Side-chain choices in a nanobody against an actinomycete flavin reductase

A site built largely from loops poses an awkward chemical problem: nonpolar side chains lie among charges and exposed backbone, and a binder must cover the former without leaving the latter short of partners. This site on a flavin reductase from Actinomycetes mixed all three, across two loop segments and the neighbouring helices.

Target sequence: MSRHGVPPVAVGPKMPSEHLPLRPLWLCRRCGQPWPCGAAKLALLAEYREVPVSLFLYLASCLHDAIDDLHRLNPSVTGSAAELFDRFLGWPARVACPPRA

Starting nanobody: QVQLQESGGGLVQAGGSLRLSCTTSGFTFSVDVISWFRQAPGEEREFVGAIVWGTDFTDYADSVKGRFTISRDNAKNTFYLQMNSLKTEDTAVYYCAKTTLAELWNPGSAFKYWGQGTQVTVSS

All structures and binding outcomes here were predicted by a computer model of the interface, not measured. Residues are numbered sequentially along each chain, not by an antibody scheme.

In the starting model, the nanobody's CDR1 and CDR2 loops lay against target Leu22, Pro24 and Leu25, while its framework met target Arg29, Arg30 and Gly32. CDR3 reached from target Leu25 and Leu27 to the helical Leu70, Leu73 and Leu84. Each variant carried mutations in the nanobody and was compared with the reference, the best design up to that point.

1. Leu104Thr, in CDR3, was predicted to bind more weakly than the starting design. The leucine had rested against target Leu25 and Leu27, and its backbone had hydrogen-bonded to target Arg87. Threonine is shorter and more polar, so it may have covered those leucines poorly, but the variant could not be placed reliably enough to tell.

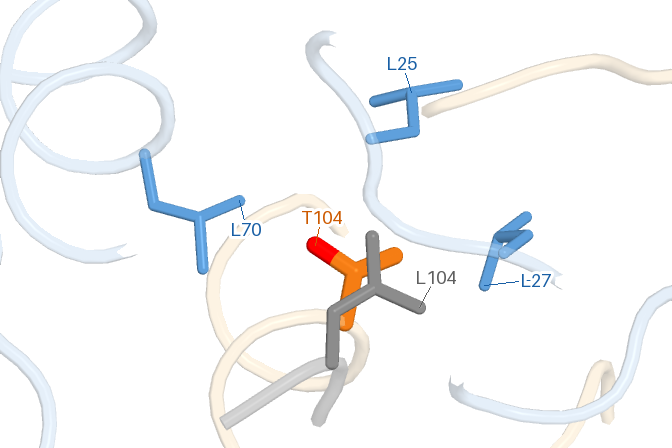
Leu104Thr beside target Leu25, Leu27 and Leu70, with the old side chain in gray, the new one in orange and target residues in blue. In every panel, a dashed line is a polar contact in that particular model; the text goes by what most predictions agree on, which may be fewer bonds.

2. Gly54Glu + Asp59Leu, both in CDR2, was predicted to bind more tightly and became the reference. Position 54 made no lasting contact with the target before or after. Asp59 had touched only target Leu22, whereas leucine reached Leu25 as well. Replacing a carboxylate with hydrocarbon beside two leucines was the likelier source of the gain, although this pair alone could not establish that.

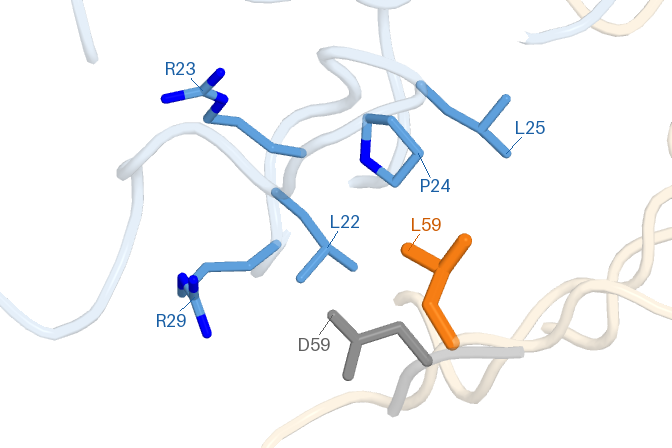
Asp59Leu with target Leu22, Arg23, Pro24, Leu25 and Arg29.

3. With Phe57Thr in CDR2, the nanobody was predicted to bind more tightly, and the mutation was kept. Both side chains lay against target Pro24, so the contacts did not explain the improvement. Possibly the small threonine fitted beside the proline more easily than an aromatic ring did.

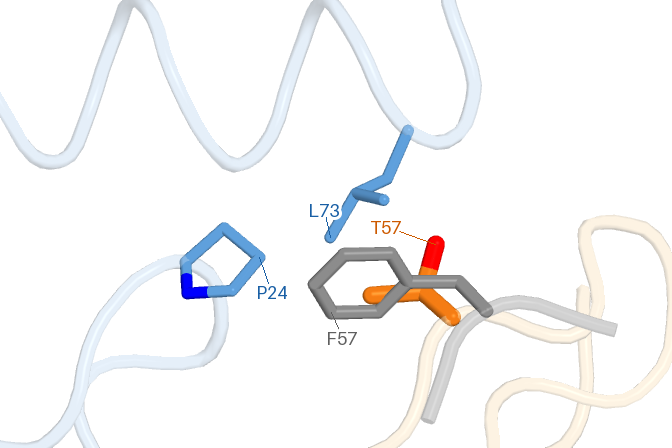
Phe57Thr near target Pro24 and Leu73.

4. The CDR3 variant Leu104Tyr + Ala110Pro was predicted to bind far more weakly. Tyrosine still covered target Leu25 and Leu27 and added a hydrogen bond to the Leu25 backbone, but its own backbone lacked the bond to target Arg87. Position 110 touched target Pro34 as either alanine or proline. The bulky ring or the rigid proline could have strained CDR3, and their effects were not separated.

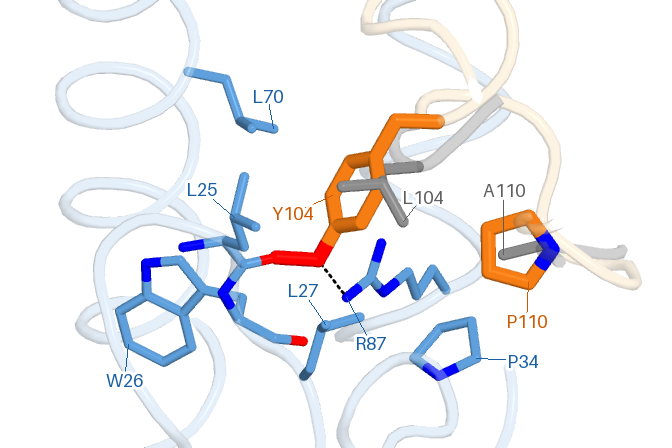
Leu104Tyr + Ala110Pro among target Leu25, Leu27, Pro34 and Arg87.

5. Thr57Val + Trp105Phe left predicted binding about the same, so the reference stood. Valine touched target Leu73 as well as Pro24. In CDR3, Phe105 kept the tryptophan's contacts with target Leu70 and Leu84 but exchanged Val77, Gly79 and Ser80 for Leu25, Trp26, Ala66 and Leu73. Losses elsewhere, including the contact of nanobody Val33 with target Leu25, may have offset this new packing.

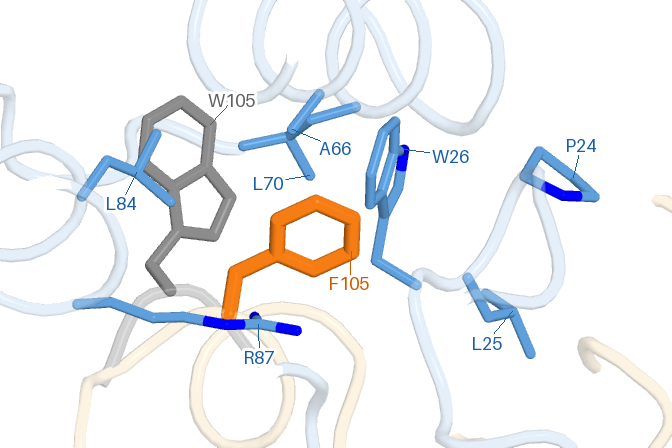
Trp105Phe with target Leu25, Trp26, Ala66, Leu70 and Leu84.

6. Thr55Leu + Thr57Leu made no appreciable difference to predicted binding and was not retained. Leu55 settled against target Leu73, which threonine had only grazed, while Leu57 merely brushed target Pro24 and Leu73. One CDR2 position seemed to gain roughly what the other gave up.

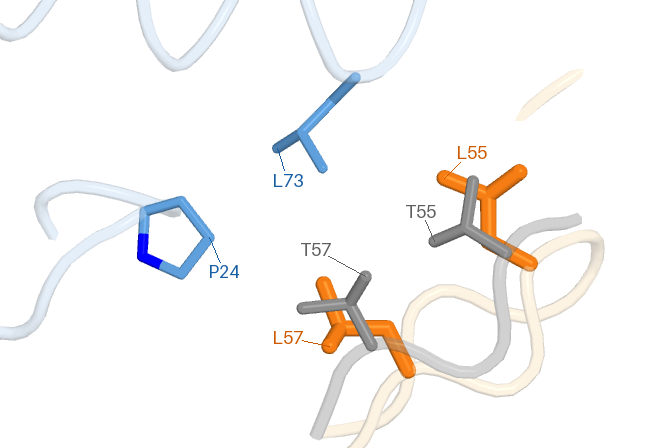
Thr55Leu + Thr57Leu beside target Pro24 and Leu73.

7. With Thr55Val + Thr57Trp, the nanobody was predicted to bind much more weakly. Position 55 remained at the fringe of target Leu73. Tryptophan reached both Pro24 and Leu73 of the target, but framework Phe47 lost its contact with target Arg29. Together with variant 3, this suggested that a large ring at 57 disturbed the fit, though a cost from the valine could not be excluded.

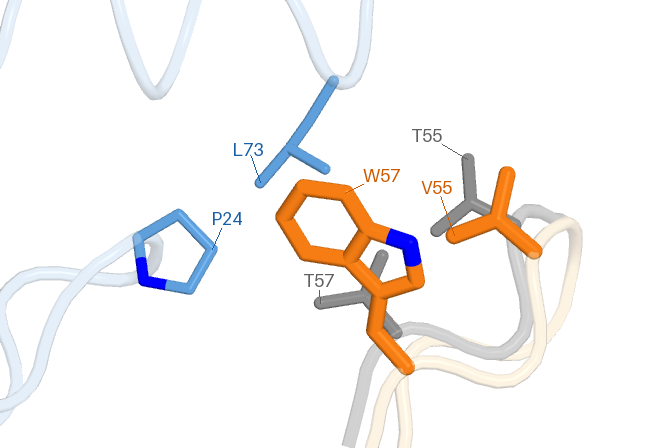
Thr55Val + Thr57Trp beside target Pro24 and Leu73.

8. Leu59Asp + Trp105Phe was predicted to bind far more weakly. Aspartate hydrogen-bonded to the backbone of target Leu25 but gave up the leucine's contacts with target Leu22 and Pro24. Phe105 kept all of the tryptophan's partners except target Ser80. Since phenylalanine had been tolerated in variant 5, the charge placed on a nonpolar patch was the more probable cause.

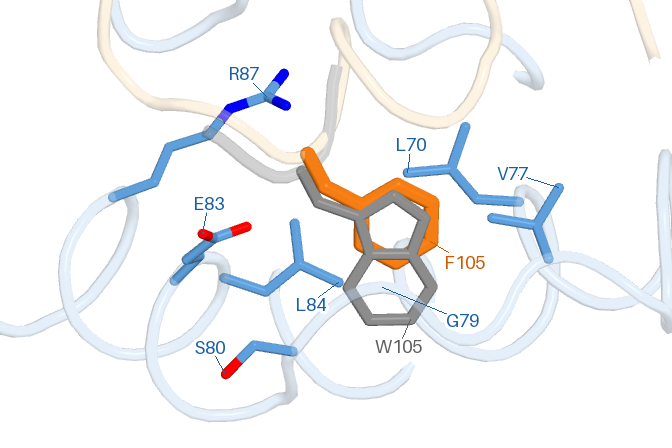
Trp105Phe with target Leu70, Val77, Gly79, Ser80 and Leu84.

9. The CDR3 pair Trp105Phe + Ser109Arg was predicted to bind more tightly, and both mutations passed into the reference. Phenylalanine covered the same target residues as tryptophan had. Where serine had found no steady partner, arginine formed a salt bridge with target Glu83, and nanobody Asn106 gained a hydrogen bond to the same glutamate. This small polar network plausibly supplied the gain, although the arginine was never tested alone.

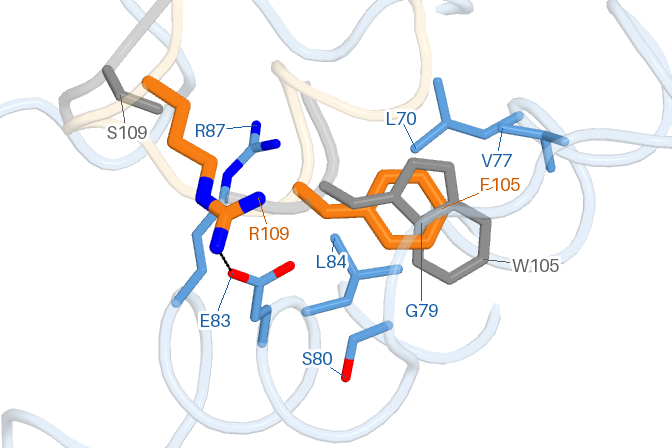
Trp105Phe + Ser109Arg with target Leu70, Val77, Glu83 and Leu84.

10. On its own, Leu59Asp was predicted to bind more weakly. Leucine had spanned target Leu22, Pro24 and Leu25, whereas aspartate touched only Leu22. This isolated the preference suggested by variants 2 and 8. A carboxylate is costly to strip of water, and these nonpolar side chains presumably offered little in return.

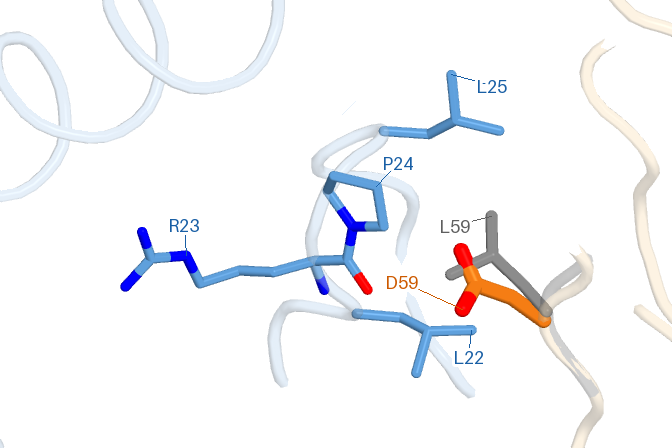
Leu59Asp against target Leu22, Arg23, Pro24 and Leu25.

11. The single mutation Leu104His gave a nanobody predicted to bind more weakly. Histidine preserved the backbone bond to target Arg87, touched target Leu25 and Pro34, and hydrogen-bonded to the Leu25 backbone. Its neighbour Phe105, however, left target Val77, Gly79 and Ser80 for Leu25 and Trp26. The added contacts apparently did not repay the cost of rearranging CDR3 or burying a polar ring.

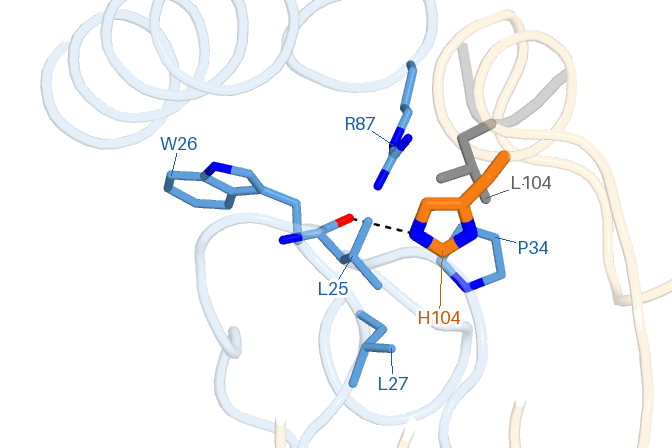
Leu104His with target Leu25, Trp26, Leu27, Pro34 and Arg87.

12. Ala102Ile + Phe105Arg was predicted to bind about as tightly as the reference, which was kept. Isoleucine made firm contact with target Val77, where alanine had only skimmed the loop. Arginine retained just Gly79 and Leu84 of the ring's target partners, and nanobody Asn106 lost its hold on target Glu83. The isoleucine may have compensated, with the hydrocarbon stem of arginine partly standing in for the ring.

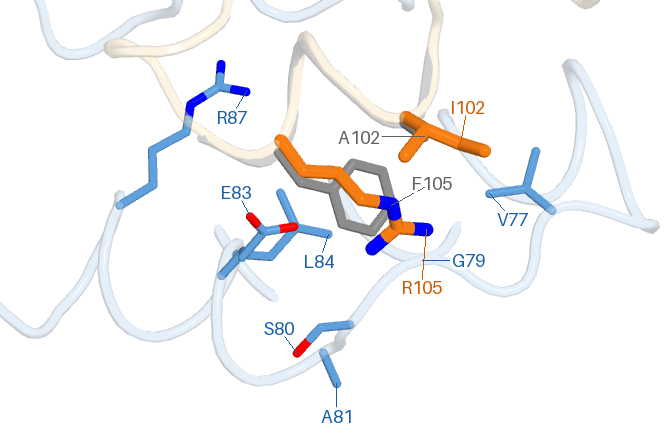
Ala102Ile + Phe105Arg near target Val77, Gly79, Glu83 and Leu84.

13. Ser35Thr + Pro107Asp was predicted to bind more weakly. Position 35, in CDR1, made only glancing contact with target Leu27 in either form. In CDR3, proline had rested on target Pro34 and Arg87, but aspartate held neither, despite a charge complementary to the arginine. Losing the proline's packing and rigidity was the more likely explanation.

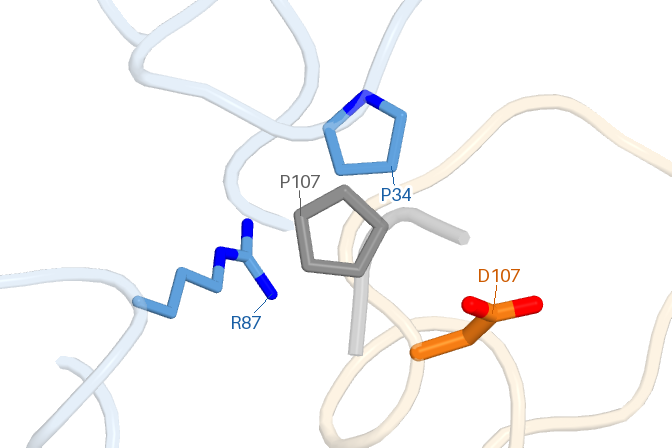
Pro107Asp near target Pro34 and Arg87.

14. The variant carrying Leu104Tyr + Arg109Lys was predicted to bind much more weakly. Tyrosine kept the backbone bond to target Arg87, lay against target Leu25, Leu27 and Pro34, and hydrogen-bonded to the backbones of both leucines. Lysine, though still positive, did not maintain the salt bridge to target Glu83, and the bond from nanobody Asn106 disappeared too. Either the missing guanidinium group or displacement of CDR3 by tyrosine could have broken the network.

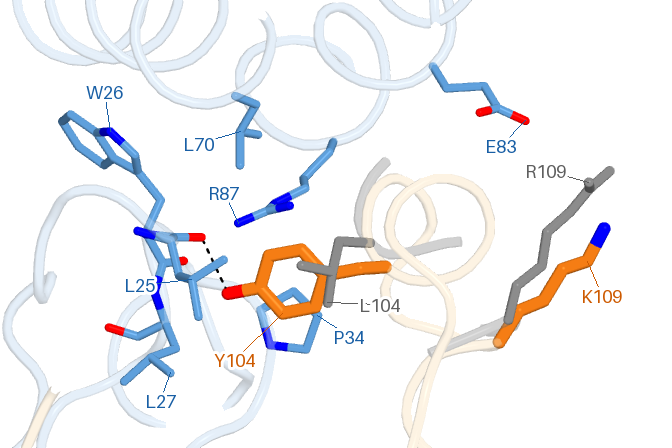
Leu104Tyr + Arg109Lys with target Leu25, Leu27, Pro34, Glu83 and Arg87.

15. For Val31Asp + Phe111Glu, predicted binding was far weaker. In CDR1, aspartate scarcely reached target Asn74, against which valine had packed. In CDR3, glutamate lost the phenylalanine's contact with target Leu27. Nanobody Val33, Phe37 and Phe47 also lost contacts, suggesting that one or both new charges had loosened the wider interface.

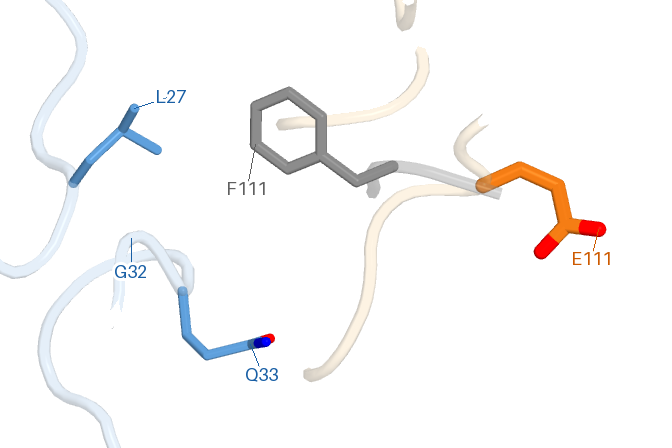
Phe111Glu near target Leu27, Gly32 and Gln33.

16. Leu104Gly + Phe105Tyr was predicted to bind far more weakly. Glycine lost the backbone bond to target Arg87. Tyrosine kept only Leu70 of the phenylalanine's target partners and picked up target Pro34, while nanobody Asn106 separated from target Glu83. A flexible glycine and an added hydroxyl could each have unsettled this stretch of CDR3.

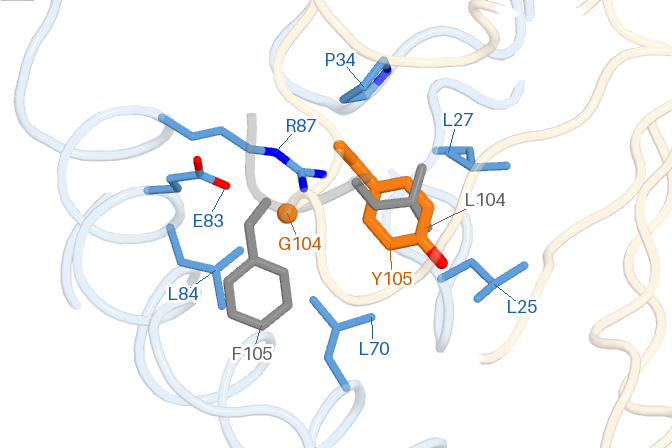
Leu104Gly + Phe105Tyr with target Pro34, Leu70, Glu83, Leu84 and Arg87.

The best design was variant 9, which carried Gly54Glu + Phe57Thr + Asp59Leu + Trp105Phe + Ser109Arg. It was predicted to bind far more tightly than the starting nanobody, and its interface was modelled with confidence.

Final sequence: QVQLQESGGGLVQAGGSLRLSCTTSGFTFSVDVISWFRQAPGEEREFVGAIVWETDTTLYADSVKGRFTISRDNAKNTFYLQMNSLKTEDTAVYYCAKTTLAELFNPGRAFKYWGQGTQVTVSS

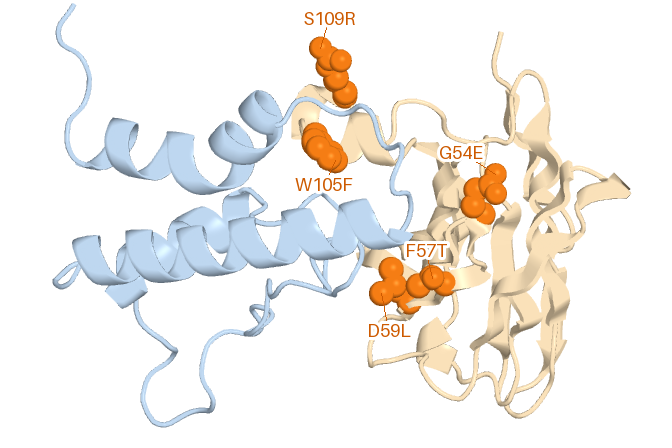
The whole final complex, with the target in pale blue, the nanobody in pale orange and the side chains that differ from the start as orange spheres.

The predictions favoured a binder that covered the target's nonpolar patches and offered polar partners to its Glu83. In CDR2, this meant leucine rather than aspartate at 59, over target Leu22, Pro24 and Leu25, and a modest side chain such as threonine rather than an aromatic ring at 57. In CDR3, it meant leucine at 104, with its backbone bonded to target Arg87, and probably Pro107 against target Pro34 and Arg109 with Asn106 at target Glu83. Position 105 was more permissive, with phenylalanine or tryptophan covering target Leu70 and Leu84. Framework Phe47 lay along the target loop around Arg30 but was never varied.

The changes to avoid, by these predictions, were replacing Leu104 with a small, polar or aromatic residue and putting acidic groups in place of nonpolar contacts, as seen directly at 59 and only in paired mutations at 31, 107 and 111. New hydrogen bonds to the backbone of target Leu25 appeared only in variants predicted to bind more weakly, so that loop seemed better served by well-fitted hydrocarbon.